# Side-chain variants of a helical minibinder against S100-B

The target was S100-B, a small calcium-binding protein of the EF-hand family. Its binding site comprised a hydrophobic surface formed by helices and a connecting loop, bordered by charged, mostly acidic residues.

Target sequence: MSELEKAMVALIDVFHQYSGREGDKHKLKKSELKELINNELSHFLEEIKEQEVVDKVMETLDNDGDGECDFQEFMAFVAMVTTACHEFFEHE

Starting binder sequence: MEEEIRELERLIEEVANLELTLEEALAKRRRFRRVARRLIAKIKRRAREQPDAEVPRLVRRTIKLRLYFFVEFTLQMRRIRRRLAQ

The two are predicted to dock like this:
């Protein structure tokens, strides 16, 4: 497997590791999203403690309005964070 | 560097709390991007010249500020769209 394919598998695995905890095992609840962010992105993001911020992040991601985040929406979130990180690696 | 952080925080608060026209929202996004780029350049310079434990913390905080702005800007754009549809 290529490095890109390994990265894609890792993203899938992390999503399911957190979405498989409660309820619909194919979607992330707010609490699961908060835990994923704070546990798995701790080197890229300062901890998000405020429930209002978690609510707003979910509202931004949740296109179908069901209060949960599916894999496609999770990938959009990852893309945003990764893009923000990438700016620190850009050549000037 | 504190000046840039305060400005980014101010822009986030403005987008979160003010009723903005489309033109005003886009202007705030341009300003945010400009100030964020300046902050990032200062952090990268510190990482090269005087690396310390503050550098990783500033990186994590800056990424968080960009996330917050993205969230608030997205929500503001939805509010603008709803107002234009009325």
């Amino acid at each position: 497997m290529s490095e890109l394919e390994k990265a894609m598998v890792a993203l899938i695995d992390v999503f399911h590791q957190y979405s498989g905890r409660e309820g619909d095992k194919h979607k992330l609840k707010k609490s699961e999203l908060k835990e994923l962010i704070n546990n798995e992105l701790s080197h890229f993001l300062e901890e998000i403690k405020e429930q209002e911020v978690v609510d707003k992040v979910m509202e931004t991601l949740d296109n179908d309005g069901d209060g949960e985040c599916d894999f496609q929406e999770f990938m959009a979130f990852v893309a945003m964070v990764t893009t923000a990180c990438h700016e620190f690696f850009e050549h000037e | 560097m504190e000046e840039e952080i305060r400005e980014l925080e101010r822009l986030i608060e403005e987008v979160a709390n003010l009723e903005l026209t489309l033109e005003e929202a886009l202007a705030k996004r341009r300003r945010f991007r400009r100030v964020a780029r300046r902050l990032i350049a200062k952090i990268k310079r510190r990482a090269r010249e005087q690396p310390d434990a503050e550098v990783p913390r500033l990186v994590r905080r800056t990424i968080k500020l960009r996330l917050y702005f993205f969230v608030e800007f997205t929500l503001q754009m939805r509010r603008i769209r709803r107002r234009l549809a009325q």

The 86-residue binder laid its third helix along this site, with its second helix near the target's C-terminal end. All structures and effects on binding were computed, and none was tested experimentally.

## 1. L67W

Put simply, L67W was predicted to make the binder hold the target less tightly. In the starting design, binder L67 in helix 3 rested against target L45, F77 and M80. Tryptophan reached target I48 and V57 but left M80, while binder F70 and V71 lost contact with target T60 and V57, respectively. The large indole probably disturbed the seating of its neighbors.

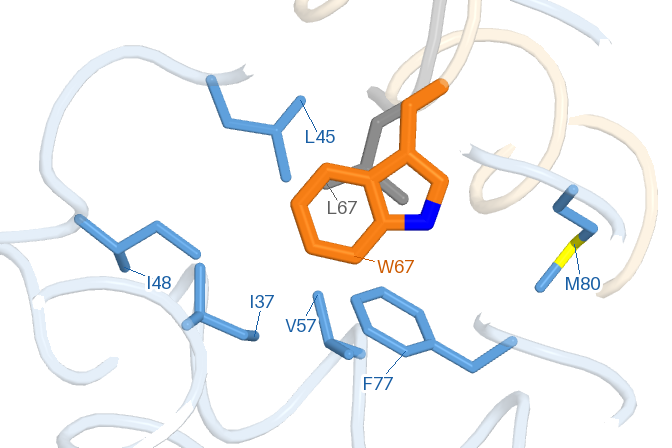
L67W, with the old side chain in gray, the new one in orange, and target L45, I48, V57, F77 and M80 in blue. The close-ups each come from a single predicted structure, whose polar contacts are dashed; some don't hold up in repeat predictions, and the text doesn't count them.

## 2. R37S/L67F

Against the best design so far, still the starting sequence, R37S/L67F lost on predicted affinity. In helix 2, serine formed a hydrogen bond to target E87, where arginine had made no lasting contact. Phenylalanine kept target F77 and M80 and added V57 and V81, but gave up L45, and binder F70 again left target T60. The loss could not be assigned to either mutation alone.

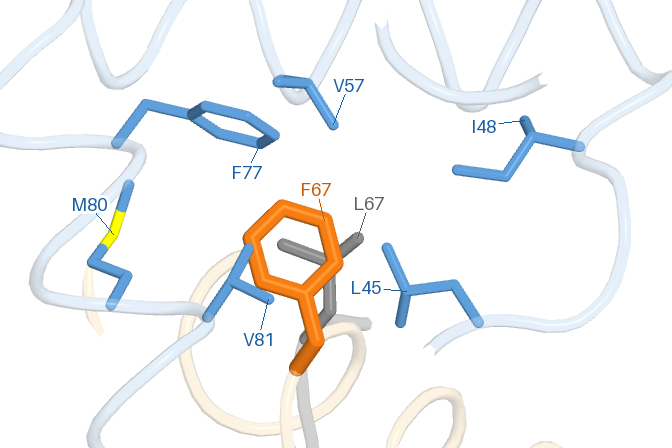
L67F among target L45, I48, V57, F77, M80 and V81.

## 3. R61Y

With R61Y, the modeled affinity stayed about where it was. Binder R61 in helix 3 had lain against target E46, which tyrosine only grazed. That contact apparently contributed little in this background, and arginine was retained.

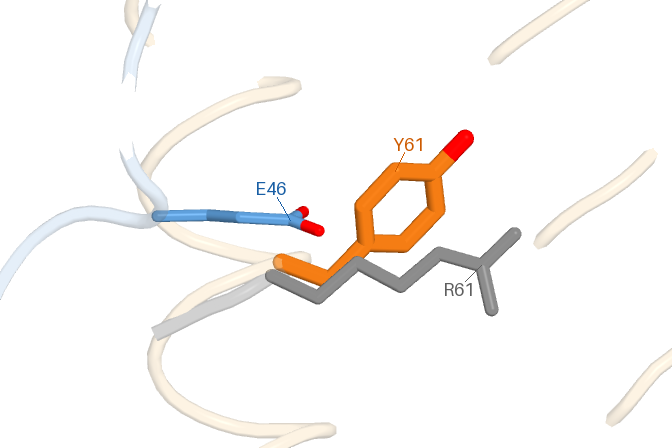
R61Y beside target E46.

## 4. T62W/Y68F

The predicted change in binding for T62W/Y68F was a decrease. Both helix 3 positions kept their target partners, F88 and V53 respectively, and tryptophan added a hydrogen bond to the backbone of target A84. However, binder I63 lost its packing against target F88, binder R66 its salt bridge to target E87, and binder K44 its bond to the target E90 backbone. Crowding by tryptophan was a plausible cause, although removal of the tyrosine hydroxyl was not tested separately.

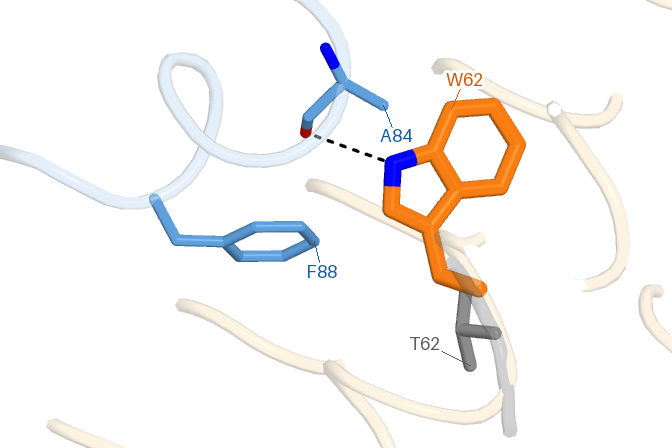
T62W with target A84 and F88.

## 5. R66Y/E72R

In short, R66Y/E72R was expected to loosen the binder's grip. Helix 3 lost the salt bridges from binder R66 to target E87 and from binder E72 to target K56. Tyrosine still touched target A84, and the new arginine paired with target E52 but brought a positive charge close to K56. Binder K44 also lost its bond to the target E90 backbone. Poorer charge matching probably contributed to the decline.

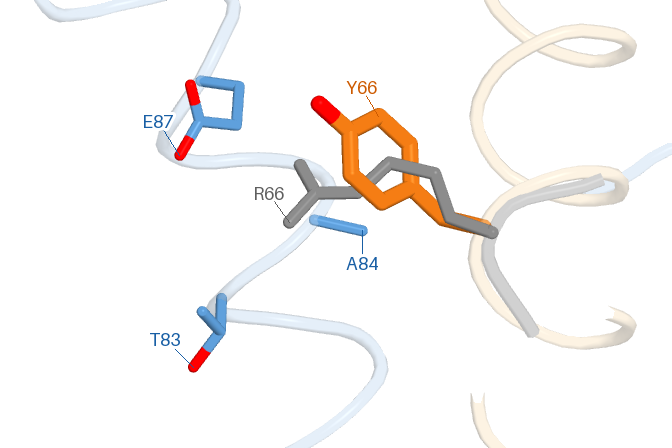
R66Y near target T83, A84 and E87.

## 6. R61M/L75E

R61M/L75E fell behind the best design so far in computed affinity. Methionine preserved the contact with target E46, although binder K64 lost its bond to the target E47 backbone. Farther along helix 3, binder L75 had leaned on target K56 and E59. Glutamate abandoned that packing and placed a negative charge near E59, making it the likelier source of the loss.

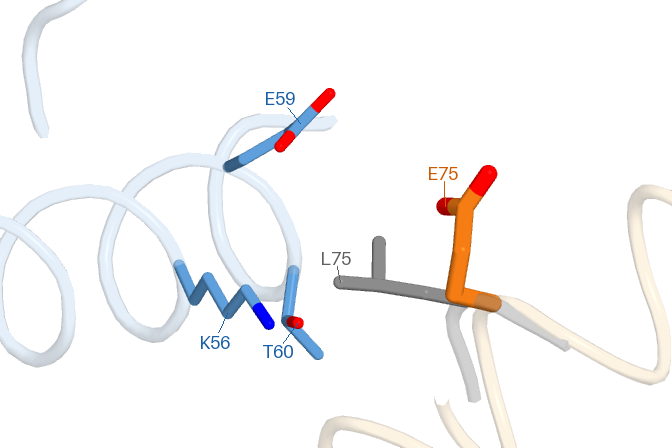
L75E alongside target K56, E59 and T60.

## 7. K64T/L67F

With K64T/L67F, predicted affinity rose sharply, and this variant replaced the starting sequence as the best design so far. Binder K64 in helix 3 had formed a salt bridge with target E46 and a hydrogen bond to the E47 backbone. The shorter threonine bonded to the E46 backbone instead. Binder R61 took over the salt bridge, and binder R60 gained a bond to the target S42 backbone.

Phenylalanine kept all of leucine's target partners, L45, F77 and M80, and added V57 and V81. Since L67F had lacked the L45 contact and fared worse when paired with R37S, threonine may have helped the ring and the target loop fit together. Neither mutation was tested alone, and both were carried forward.

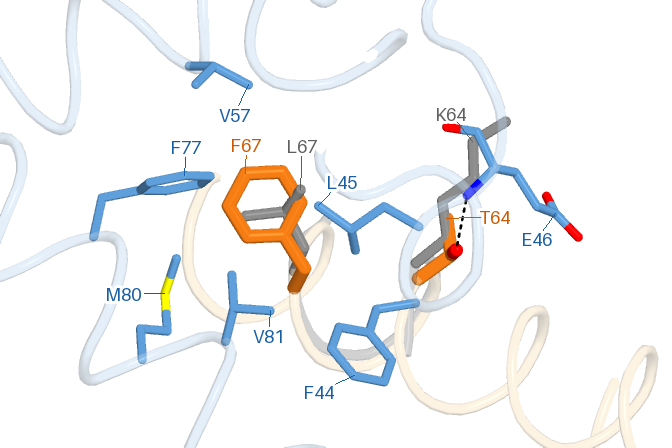
K64T/L67F with target F44, L45, E46, V57, F77, M80 and V81.

## 8. R60L/I63Y

Put plainly, R60L/I63Y was predicted to make the binder attach far less tightly. Leucine still lay along the target loop from H43 to E46 but could not reproduce arginine's hydrogen bond to the S42 backbone. Binder I63, a helical turn away, had nestled among target F44, A84, C85 and F88, and tyrosine lost A84. Binder K44 also lost its bond to the target E87 backbone. The missing loop bond, a large polar ring in a hydrophobic pocket, or both could have been responsible.

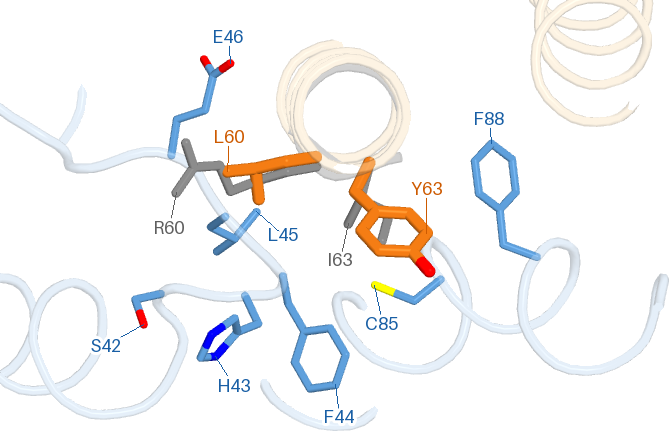
R60L/I63Y with target S42 through E46, C85 and F88.

## 9. T62S

Against the best design so far, T62S roughly tied on modeled affinity and was not retained. Serine touched target F88 as threonine had, suggesting that the methyl group was dispensable. Elsewhere, binder V71 gained contact with target T60, and binder R60 lost its bond to target S42 without an evident net cost.

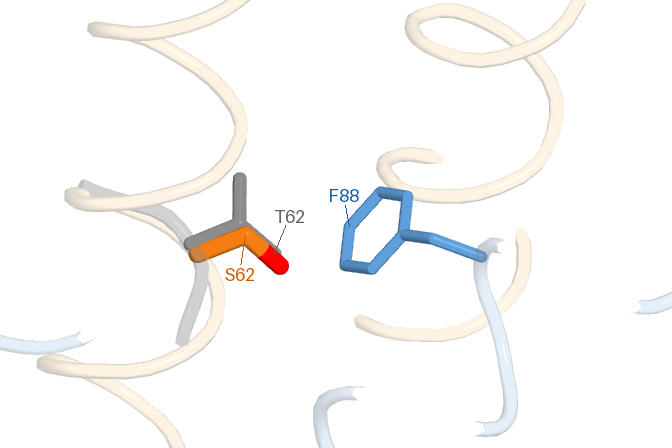
T62S next to target F88.

## 10. K44W

With K44W, the computed affinity fell. From helix 2, lysine had donated hydrogen bonds to the backbone of target E87, F88 and E90. Tryptophan kept only the F88 bond while lying against F88 and F89. Binder I40 gained target H91, but binder I63 and R66 both lost target A84, suggesting that the bulky ring unsettled the neighboring interface.

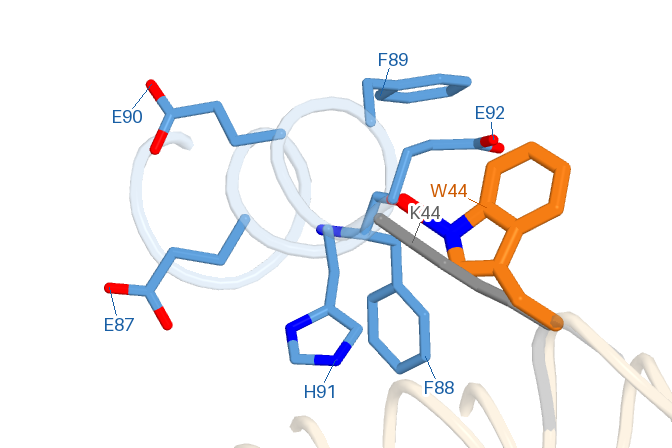
K44W beside target residues E87 through E92.

## 11. K44T/F70K

For K44T/F70K, essentially no change in binding was predicted, and neither mutation was kept. Threonine lost lysine's bonds to the target backbone and only brushed target F88. In helix 3, the new lysine contacted target M80 as phenylalanine had, presumably through its aliphatic stem. Unless the mutations offset each other, the bonds from binder K44 were expendable, pointing to bulk as the problem with K44W.

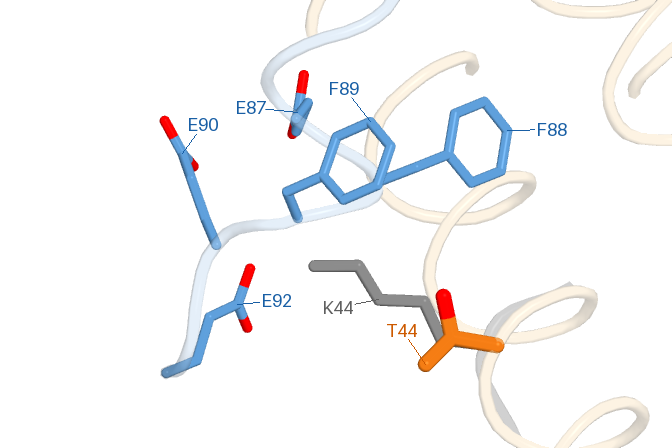
K44T with target E87, F88, F89, E90 and E92.

## 12. R66K/R78L

In brief, R66K/R78L was expected to leave the binder holding on much as before, and it was not adopted. Lysine preserved the salt bridge to target E87 and the packing against A84, though not the bond to the A84 backbone. Late in helix 3, binder R78 had bonded to target N63 and the backbone of E59 and T60, whereas leucine found no stable partner. These peripheral hydrogen bonds seemed to add little.

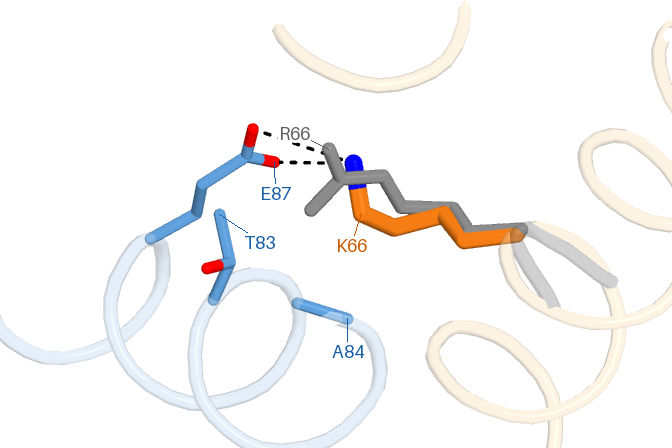
R66K near target T83, A84 and E87.

## 13. F70M

Against the best design so far, F70M won on predicted affinity and was carried forward with K64T/L67F. Binder F70 had contacted only target M80, while methionine reached both M80 and T83. A flexible, nonpolar chain probably followed this helical surface better than a rigid ring, without the charge that lysine had introduced.

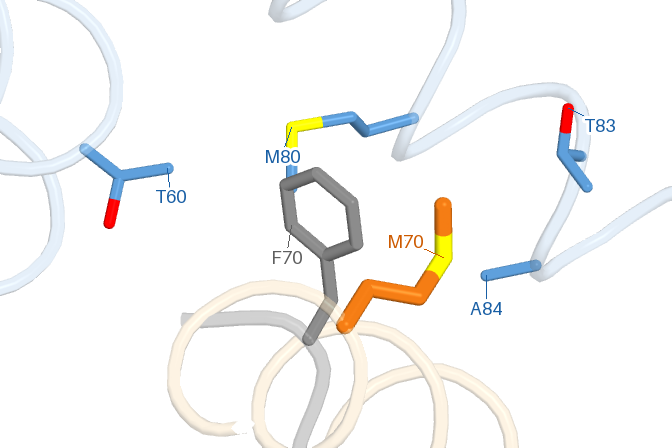
F70M with target T60, M80, T83 and A84.

## 14. I40V

With I40V, the expected affinity remained about level, and isoleucine was kept. Both side chains reached from helix 2 to target E87 and F88, so the smaller branched residue appeared sufficient.

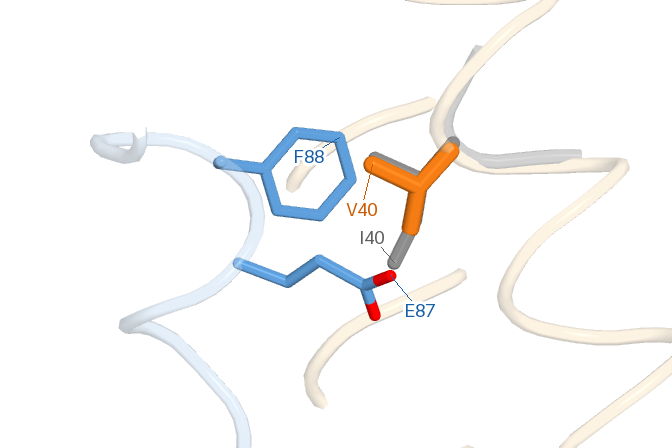
I40V beside target E87 and F88.

## 15. R37S

The computed change in binding for R37S was negligible, and arginine stayed. In this background, binder R37 lay against target E87 and formed a salt bridge with it, which serine replaced with a hydrogen bond. Either polar contact seemed adequate. This cautioned against blaming serine alone for variant 2, although the backgrounds differed.

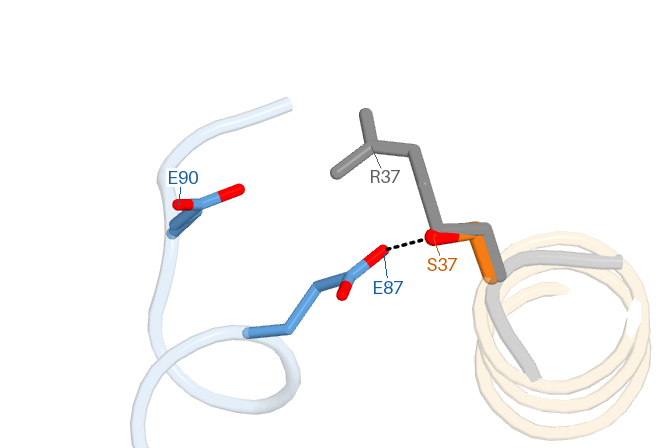
R37S near target E87 and E90.

## 16. F67E

Put simply, F67E was predicted to weaken binding greatly. Glutamate still touched target L45, M80 and V81 but lost V57 and F77. Binder V71 and L75 gained contact with target T60, while binder R37 lost its salt bridge and binder R60 and R66 their bonds to the target backbone. The likeliest cause was the cost of burying a carboxylate among nonpolar side chains.

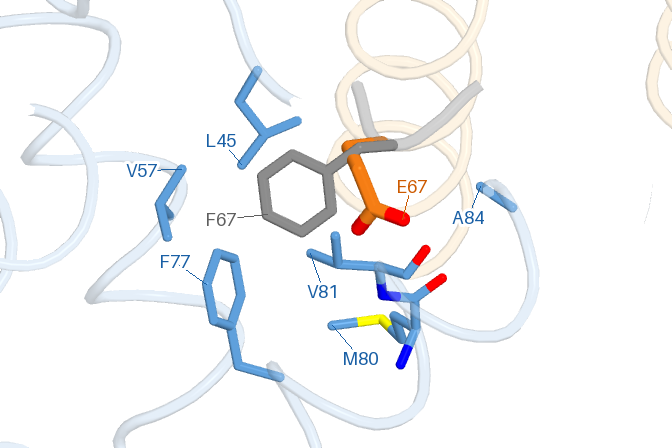
F67E among target L45, V57, F77, M80, V81 and A84.

## Final design and site preferences

The best design overall was variant 13, which carried K64T/L67F/F70M. It was predicted to bind far better than the starting design, and its interface was modeled with confidence.

Final binder sequence: MEEEIRELERLIEEVANLELTLEEALAKRRRFRRVARRLIAKIKRRAREQPDAEVPRLVRRTITLRFYFMVEFTLQMRRIRRRLAQ

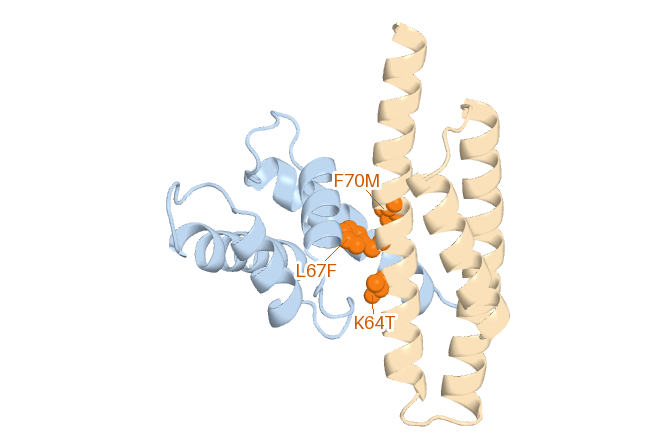
The final complex, with the target in pale blue, the binder in pale orange, and the side chains changed by K64T/L67F/F70M as orange spheres.

The predictions favored a hydrophobic face on binder helix 3, sized to fit the site. Binder F67 covered target L45, V57, F77, M80 and V81, but was beneficial only in combination with T64, a short polar residue bonded to the target loop. Flexible binder M70 suited target M80 and T83. The best design also kept branched binder I63 against target F44 and F88, and binder R60 along the loop, although these positions were only varied together.

Around this core, paired mutations suggested a preference for a positive residue at binder position 66 facing target E87, a negative one at position 72 facing target K56, and a nonpolar one at position 75. Binder positions 37, 40, 61, 62 and 78 each tolerated some substitution. The predictions argued against tryptophan at binder positions 44 and 67 and probably 62, against like charges beside target K56 or E59, and especially against an acidic residue at binder position 67.